# Substitutions in a minibinder against bacteriophage lambda head decoration protein D

How can a small helical protein cover a surface that is both greasy and polar? This site on bacteriophage lambda head decoration protein D mixes hydrophobic side chains with polar groups, many of them on loops. Burying the former is generally favorable, while burying the latter has a cost unless new partners replace the lost water.

Target sequence: MTDLSITPANVIAGSDSAYFTGLAGEVVAAGKAVYLDPTTKRVMLGDSNSATAEAREADGIALNGAAPGQPIVVHKSGDLTLGAVLSIGVAYYLSDTPGGICPVADVGAGEYVCLLGIAKSTSVLAVKIQFPGVTLGGG

Starting binder sequence: DVHMIRSYKEIAKWSAPGHEERLVRSLVRHIRGMDLSPDEKKEIRKILREIINIVRDDPEAVRLLKEQIRELQ

Here is the predicted structure of the unmutated complex.
């Protein structure tokens, strides 16, 4: 299975968004899952199978596109519109594609679980990130 | 909310062997941060009992879940 196909223009934070701002460390599109690198202080794409431990634990979802060194706003929690790409009631996770978001079936064996949120509708993800520190087994 | 707790049950079904305790500690920490109605407590206790069946081979995970069920009375 593939990651959600998010159109950046459809990404809209809800009125109760908790967010932070920073500088991008790489090219990031709106709708990508990201982490804040504690060494460089740059916002980078998350990745459930990264060799970098911090990349496996997303800090939020980008609200705007940014090139390296440009300002980026990161949605940490609250309702987030992503466009009509979701299935109601489904939990979504950080994928093993940089910045990708996927349902649990697409998190591979040996990859870390980073739960991003639960779909409230076909377009709105209720973001509340949980990182239990576990990997998935082979079923 | 309670949907997030149900997602932990799904994670427990598929998590790598040996990760049961750390999953359950994350779950318990999450529950302790919630402001719960009596109906939500009842539903969460039900879910925690279901998770006990999934992680039954890990005595510490089971102990933590049973402790949390008691705290939600």
């Amino acid at each position: 299975m593939t990651d959600l196909s998010i159109t950046p223009a459809n990404v809209i934070a809800g009125s109760d968004s908790a967010y932070f701002t920073g500088l991008a460390g790489e090219v990031v599109a709106a709708g990508k899952a990201v982490y804040l690198d504690p060494t460089t202080k740059r916002v980078m794409l998350g990745d459930s199978n990264s060799a970098t431990a911090e990349a496996r634990e997303a800090d939020g979802i980008a609200l705007n596109g940014a090139a390296p060194g440009q300002p980026i706003v990161v949605h940490k929690s609250g309702d987030l519109t992503l466009g009509a790409v979701l299935s109601i009631g489904v939990a979504y996770y950080l994928s093993d594609t940089p910045g990708g978001i996927c349902p649990v079936a697409d998190v591979g064996a040996g990859e870390y679980v980073c739960l991003l949120g639960i779909a409230k509708s076909t377009s709105v993800l209720a973001v509340k990130i949980q990182f239990p520190g576990v990997t998935l087994g082979g079923g | 909310d309670v949907h997030m707790i149900r997602s932990y049950k799904e994670i427990a079904k598929w998590s790598a062997p040996g990760h049961e305790e750390r999953l359950v500690r994350s779950l318990v920490r999450h529950i302790r941060g919630m402001d719960l109605s009596p109906d939500e407590k009842k539903e969460i206790r039900k879910i925690l009992r279901e998770i006990i069946n999934i992680v039954r081979d890990d005595p510490e995970a089971v102990r933590l879940l049973k402790e949390q069920i008691r705290e939600l009375q």

The binder has 73 residues, and every higher residue number below belongs to the target. All structures and changes in binding come from computation, not from experiment. Each mutant is built on the best design so far and compared with it.

## R to F at position 22

Q: How does R to F at position 22 change binding?

A: It erodes predicted binding. R22, in the binder's second helix, hydrogen bonds to the backbone of target G133 and rests against G133 and V134. Phenylalanine's side chain cannot donate that bond, a possible cause, although the mutant cannot be placed reliably on the target.

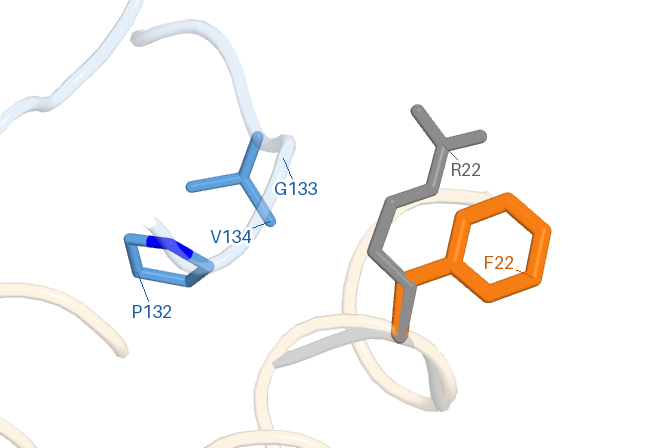
R to F at position 22, overlaid on the earlier pose, with the old side chain gray, the new one orange and target P132, G133 and V134 blue. Here and below, any dashes link polar atoms that lie close in one sampled model; the text goes by what most predictions agree on, which may be fewer bonds.

## S to E at position 26

Q: Does the mutant with S to E at position 26 retain less affinity than the best design so far?

A: Yes, it is predicted to retain less. In the second helix, S26 sits against target P132. A longer, charged glutamate may fit poorly beside that nonpolar ring, but no dependable model of the complex shows this.

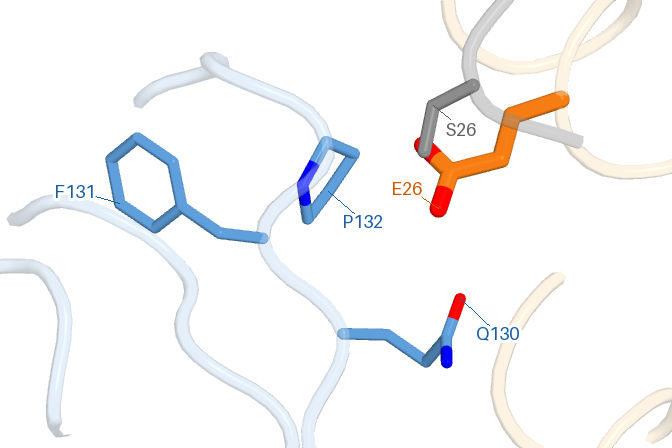
S to E at position 26, with target Q130, F131 and P132.

## R to G at position 22

Q: Where does R to G at position 22 land relative to the best design so far?

A: Below it in predicted binding. The mutant's placement is uncertain, but glycine has no side chain to reach target G133 or V134, and it tends to loosen helices. Since phenylalanine also falls short, bulk alone seems unable to replace arginine.

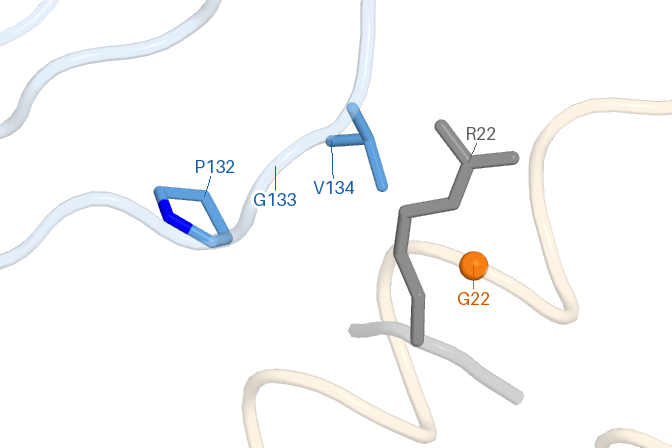
R to G at position 22, with target P132, G133 and V134.

## W to R at position 14

Q: What does W to R at position 14 do to binding?

A: It greatly boosts predicted binding and is carried forward. W14, at the end of the first helix, lies against target G139 and forms a backbone-to-backbone hydrogen bond with G137. Arginine keeps that bond, packs against L136 and adds hydrogen bonds to the backbone of V104 and V107.

Its long, donor-rich side chain suits a loop's exposed carbonyls. That apparently outweighs the packing lost between binder M4 and target K128, and between binder S15 and target V134.

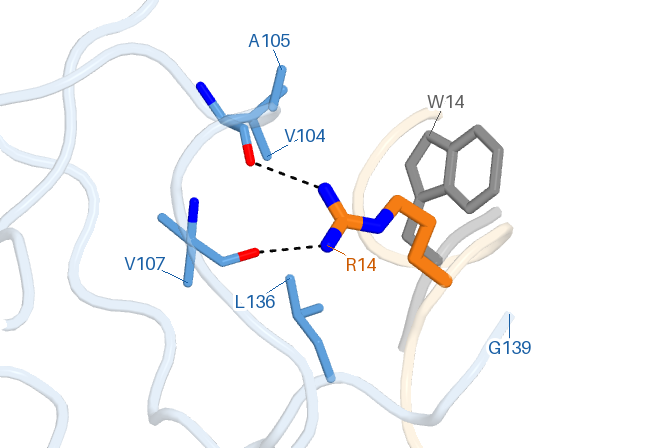
W to R at position 14, with target V104, A105, V107, L136 and G139.

## D to P at position 1

Q: Does D to P at position 1 leave the binder with less affinity?

A: Yes, predicted affinity is far lower. At the binder's amino terminus, D1 only grazes target I118, and proline makes no consistent contact. So small a change in contacts does not explain the drop.

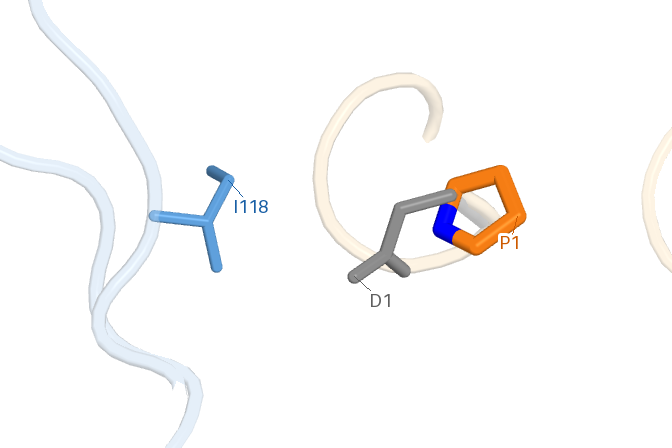
D to P at position 1, with target I118.

## L to V at position 23

Q: Where does the mutant with L to V at position 23 rank?

A: Its computed binding falls below the best design so far. From the second helix, L23 spans target P132 and V134. Valine reaches only V134, and binder R22 stops packing against G133. Both side chains are hydrophobic, so leucine's extra length probably matters.

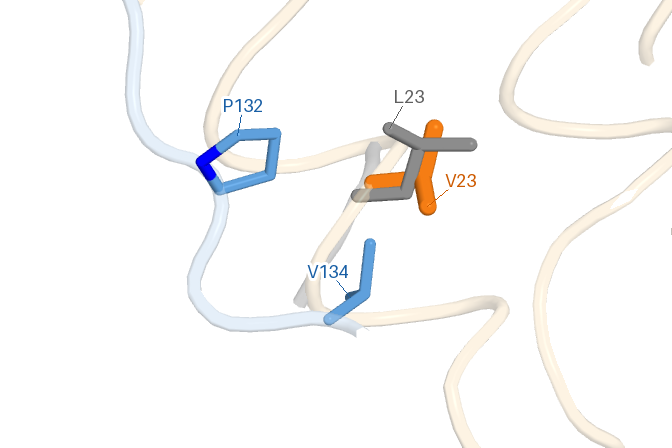
L to V at position 23, with target P132 and V134.

## H to S at position 3 and I to S at position 11

Q: Is affinity lower with H to S at position 3 and I to S at position 11 together?

A: Yes, it is predicted to be far lower. Along the first helix, H3 covers target G89 and I118, while I11 covers Y93 and V113. Small, polar serines would probably bury less of this surface. The mutant has no trustworthy bound structure, however, and neither substitution is tested alone.

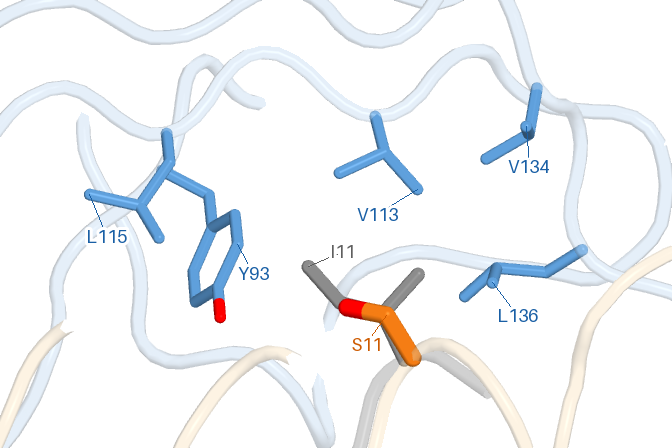
I to S at position 11, overlaid on the earlier pose, with target Y93, V113, L115, V134 and L136.

## M to A at position 4 and A to I at position 16

Q: How do M to A at position 4 and A to I at position 16 change binding?

A: They sharply erode modelled binding. M4, in the first helix, touches target L115, I118 and Q130, whereas alanine reaches only I118. In the binder's loop, I16 keeps alanine's backbone hydrogen bond with target T135.

Elsewhere, binder Y8 loses its hold on Q130 and H19 stops packing against T135, although S7 gains a hydrogen bond to Y93. Losing methionine's reach is a plausible cause, but the isoleucine may contribute.

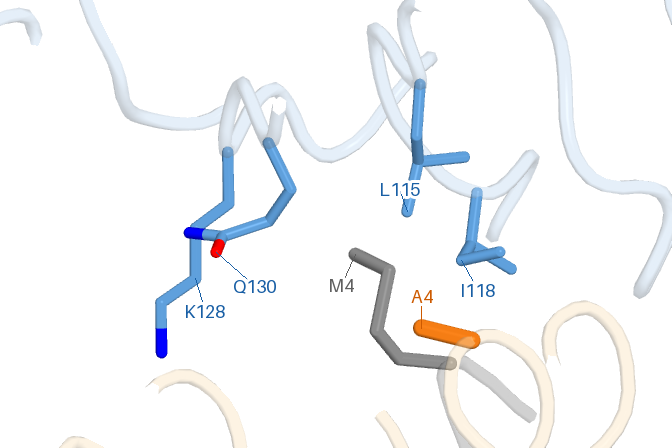
M to A at position 4, with target L115, I118, K128 and Q130.

## S to L at position 7

Q: Where does S to L at position 7 land?

A: Below the best design so far, by prediction. S7, in the first helix, brushes target A91, Y93, L115 and I118. Leucine packs against A91, L115 and I118, and binder S15 regains V134. However, binder I11 loses Y93 and R14 loses its bond to V107, suggesting that the added bulk disturbs the wider fit.

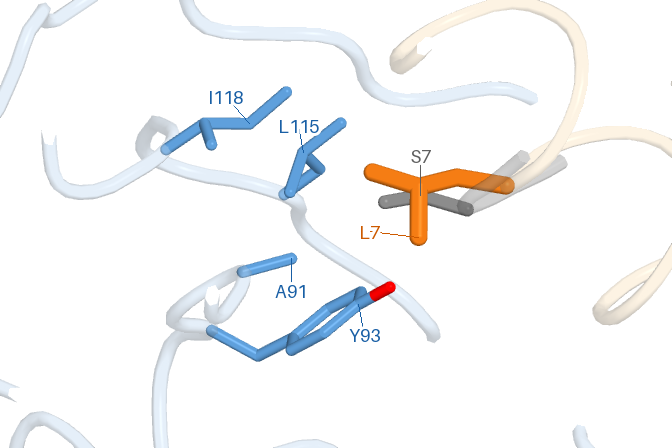
S to L at position 7, with target A91, Y93, L115 and I118.

## Y to Q at position 8

Q: What does Y to Q at position 8 do to binding?

A: It greatly weakens predicted binding. Y8, in the first helix, both leans on target Q130 and hydrogen bonds to it. Glutamine merely skims L115 and Q130, perhaps because it lacks tyrosine's rigid reach. A new bond from binder S7 to Y93 and new packing of R22 against P132 do not compensate.

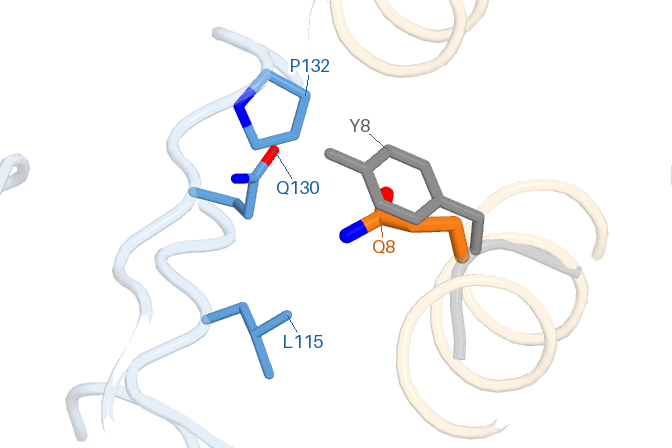
Y to Q at position 8, with target L115, Q130 and P132.

## Y to R at position 8

Q: Does the mutant with Y to R at position 8 retain less affinity?

A: Yes, far less in the prediction. Its bound arrangement is unresolved, leaving no contacts to compare with tyrosine's hold on target Q130. Arginine and glutamine can both donate hydrogen bonds, so their results suggest that the aromatic ring matters too.

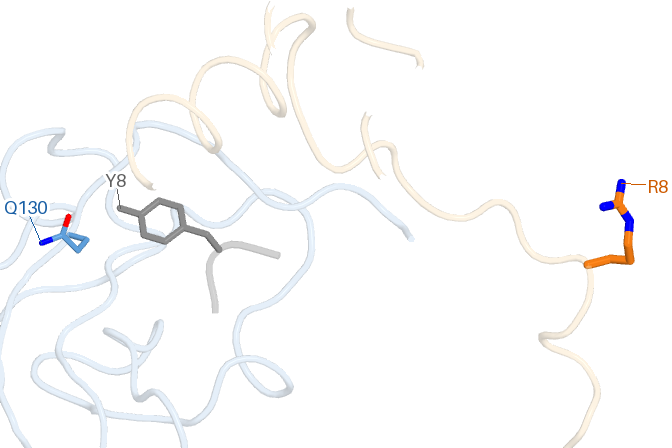
Y to R at position 8, overlaid on the earlier pose, with target Q130.

## H to N at position 3 and S to V at position 15

Q: Where does the mutant with H to N at position 3 and S to V at position 15 land?

A: Above the best design so far in predicted binding, so both substitutions are kept. N3 preserves histidine's contacts with target G89 and I118. In the binder's loop, S15 only brushes V134 through G137, whereas valine settles against V134. Binder Y8 loses its packing against Q130 but keeps the hydrogen bond.

The hydrophobic pairing of valines could explain the gain, but neither substitution is isolated.

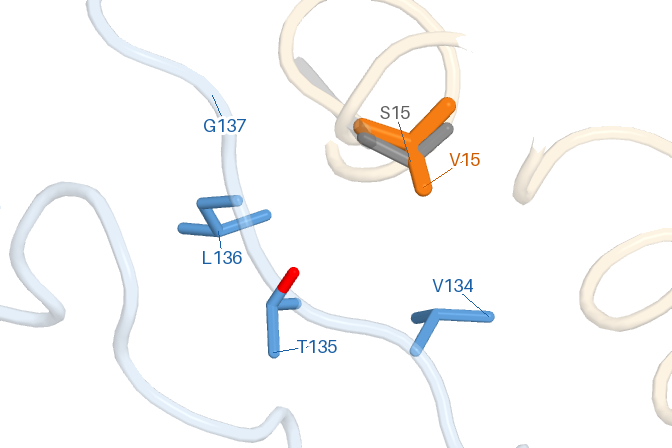
S to V at position 15, with target V134, T135, L136 and G137.

## M to D at position 4 and R to I at position 14

Q: How do M to D at position 4 and R to I at position 14 affect binding?

A: They severely erode computed binding. Aspartate trades methionine's packing against target L115, I118 and Q130 for a salt bridge with K128, and binder N3 loses I118. Isoleucine touches V104 and L136 and keeps the G137 backbone bond, but lacks arginine's bonds to V104 and V107. Either the charge beside a greasy patch or the missing donors could be responsible.

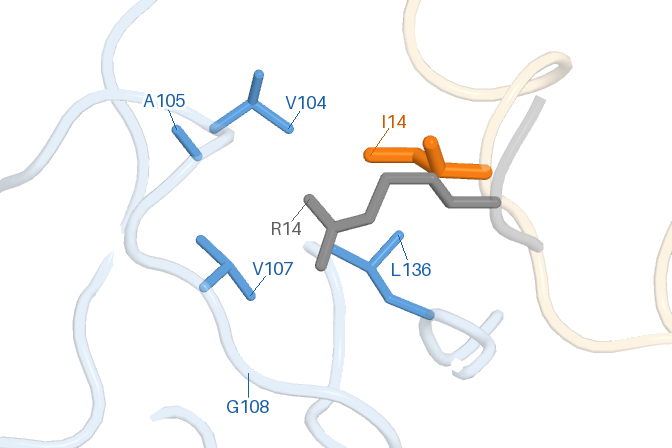
R to I at position 14, with target V104, A105, V107, G108 and L136.

## R to F at position 14

Q: Does R to F at position 14 leave less affinity than the best design so far?

A: Yes, far less is predicted. Phenylalanine keeps only the backbone bond with target G137, giving up the L136 packing and the bonds to V104 and V107. Tryptophan and isoleucine also lack those bonds, which supports the inference that arginine's polar tip matters.

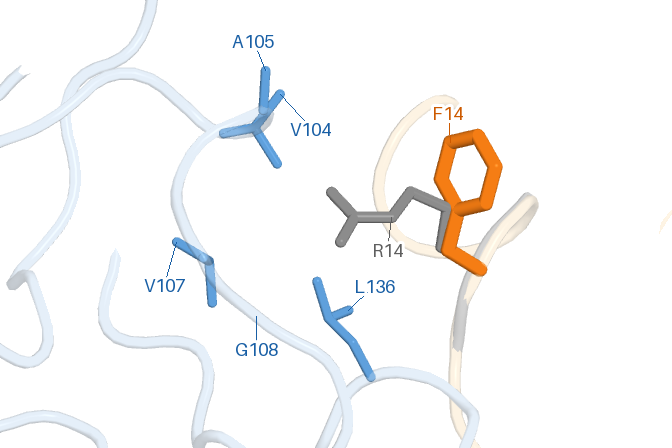
R to F at position 14, with target V104, A105, V107, G108 and L136.

## H to I at position 19

Q: Where does the mutant with H to I at position 19 stand?

A: Far below the best design so far in modelled binding. H19, in the second helix, lies against target V134 and T135 and hydrogen bonds to the T135 backbone. Isoleucine retains only V134. Its nonpolar side chain cannot replace the bond, which likely contributes to the loss.

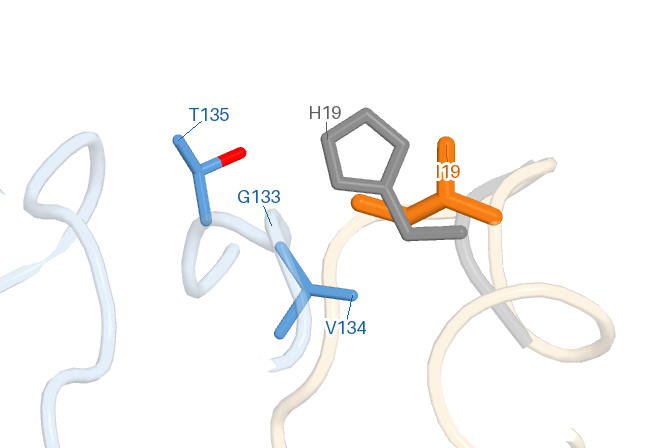
H to I at position 19, with target G133, V134 and T135.

## S to A at position 7

Q: How does S to A at position 7 change binding?

A: It boosts predicted binding and is carried forward. Like serine, alanine makes only glancing contact with target A91, Y93 and L115, and it also grazes I118, so contacts hardly explain the gain. Alanine may stabilize the helix and remove a hydroxyl from greasy surroundings without adding leucine's bulk.

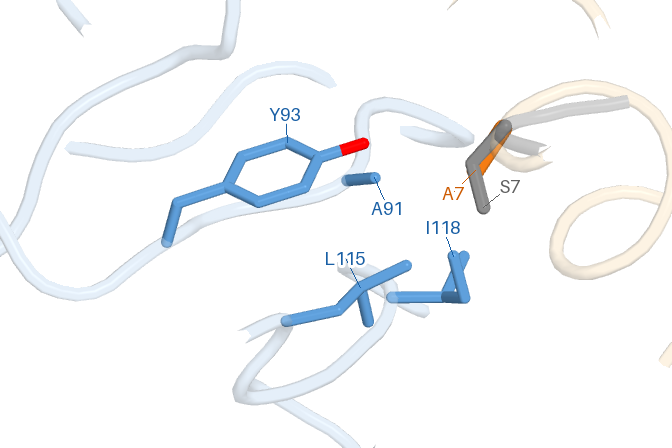
S to A at position 7, with target A91, Y93, L115 and I118.

## H to L at position 30

Q: Does the mutant with H to L at position 30 retain less affinity?

A: No, it is expected to retain about the same, and the substitution is not kept. H30, in the second helix, rests against target K128 and Q130. Leucine keeps only K128, which binder M4 now also touches, so the changes may offset each other.

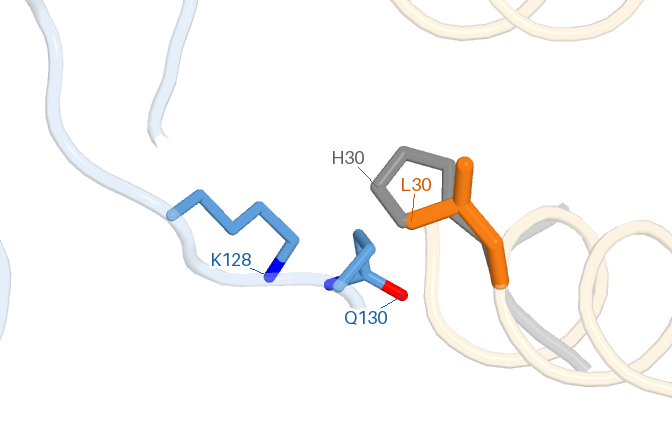
H to L at position 30, with target K128 and Q130.

## V to S at position 15 and R to Q at position 22

Q: Where does the mutant with V to S at position 15 and R to Q at position 22 land?

A: Below the best design so far in predicted binding. Serine reduces valine's packing against target V134 to a light touch. Glutamine keeps arginine's bond to the G133 backbone, adds one to the P132 backbone and meets V134. The missing valine may outweigh these additions, but the two effects cannot be separated.

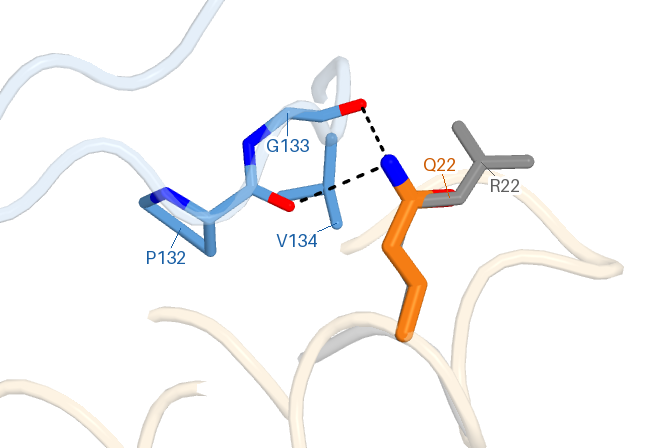
R to Q at position 22, with target P132, G133 and V134.

## What this target wants from a binder

The best design overall carries H to N at position 3, S to A at position 7, W to R at position 14 and S to V at position 15. It is predicted to bind far better than the start, with a confidently modelled interface.

Final binder sequence: DVNMIRAYKEIAKRVAPGHEERLVRSLVRHIRGMDLSPDEKKEIRKILREIINIVRDDPEAVRLLKEQIRELQ

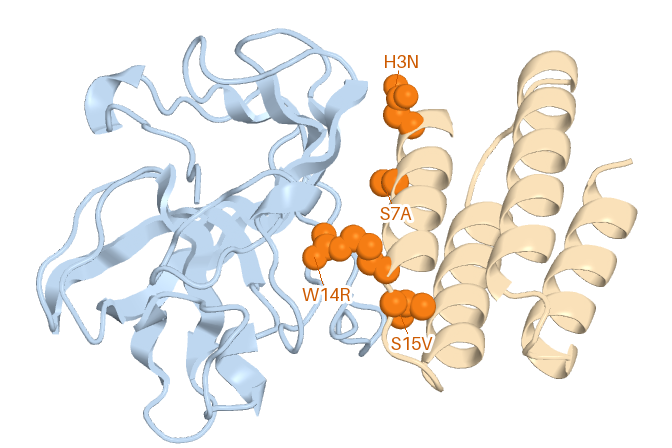
The final complex, with the target pale blue, the binder pale orange and the side chains that differ from the start as orange spheres.

The predictions favor hydrogen bonds to the backbone of the target's loops. The clearest cases are binder R14, reaching V104 and V107, and H19, reaching T135. R22 bonds to G133, while the binder's own backbone at positions 14 and 16 pairs with G137 and T135.

Around these bonds, they favor hydrophobic side chains of suitable length: M4 against target L115 and I118, I11 against Y93 and V113, V15 against V134, and L23 across P132 and V134. The evidence for positions 4, 11 and 15 comes only from paired substitutions. Position 8 prefers tyrosine for target Q130, position 7 prefers a small alanine, and positions 3 and 30 appear more tolerant.

The predictions argue against nonpolar replacements at positions 14, 19 and 22, flexible polar ones at 8, leucine at 7, glutamate at 26 and proline at 1. Added contacts are worth judging by what happens to the rest of the interface.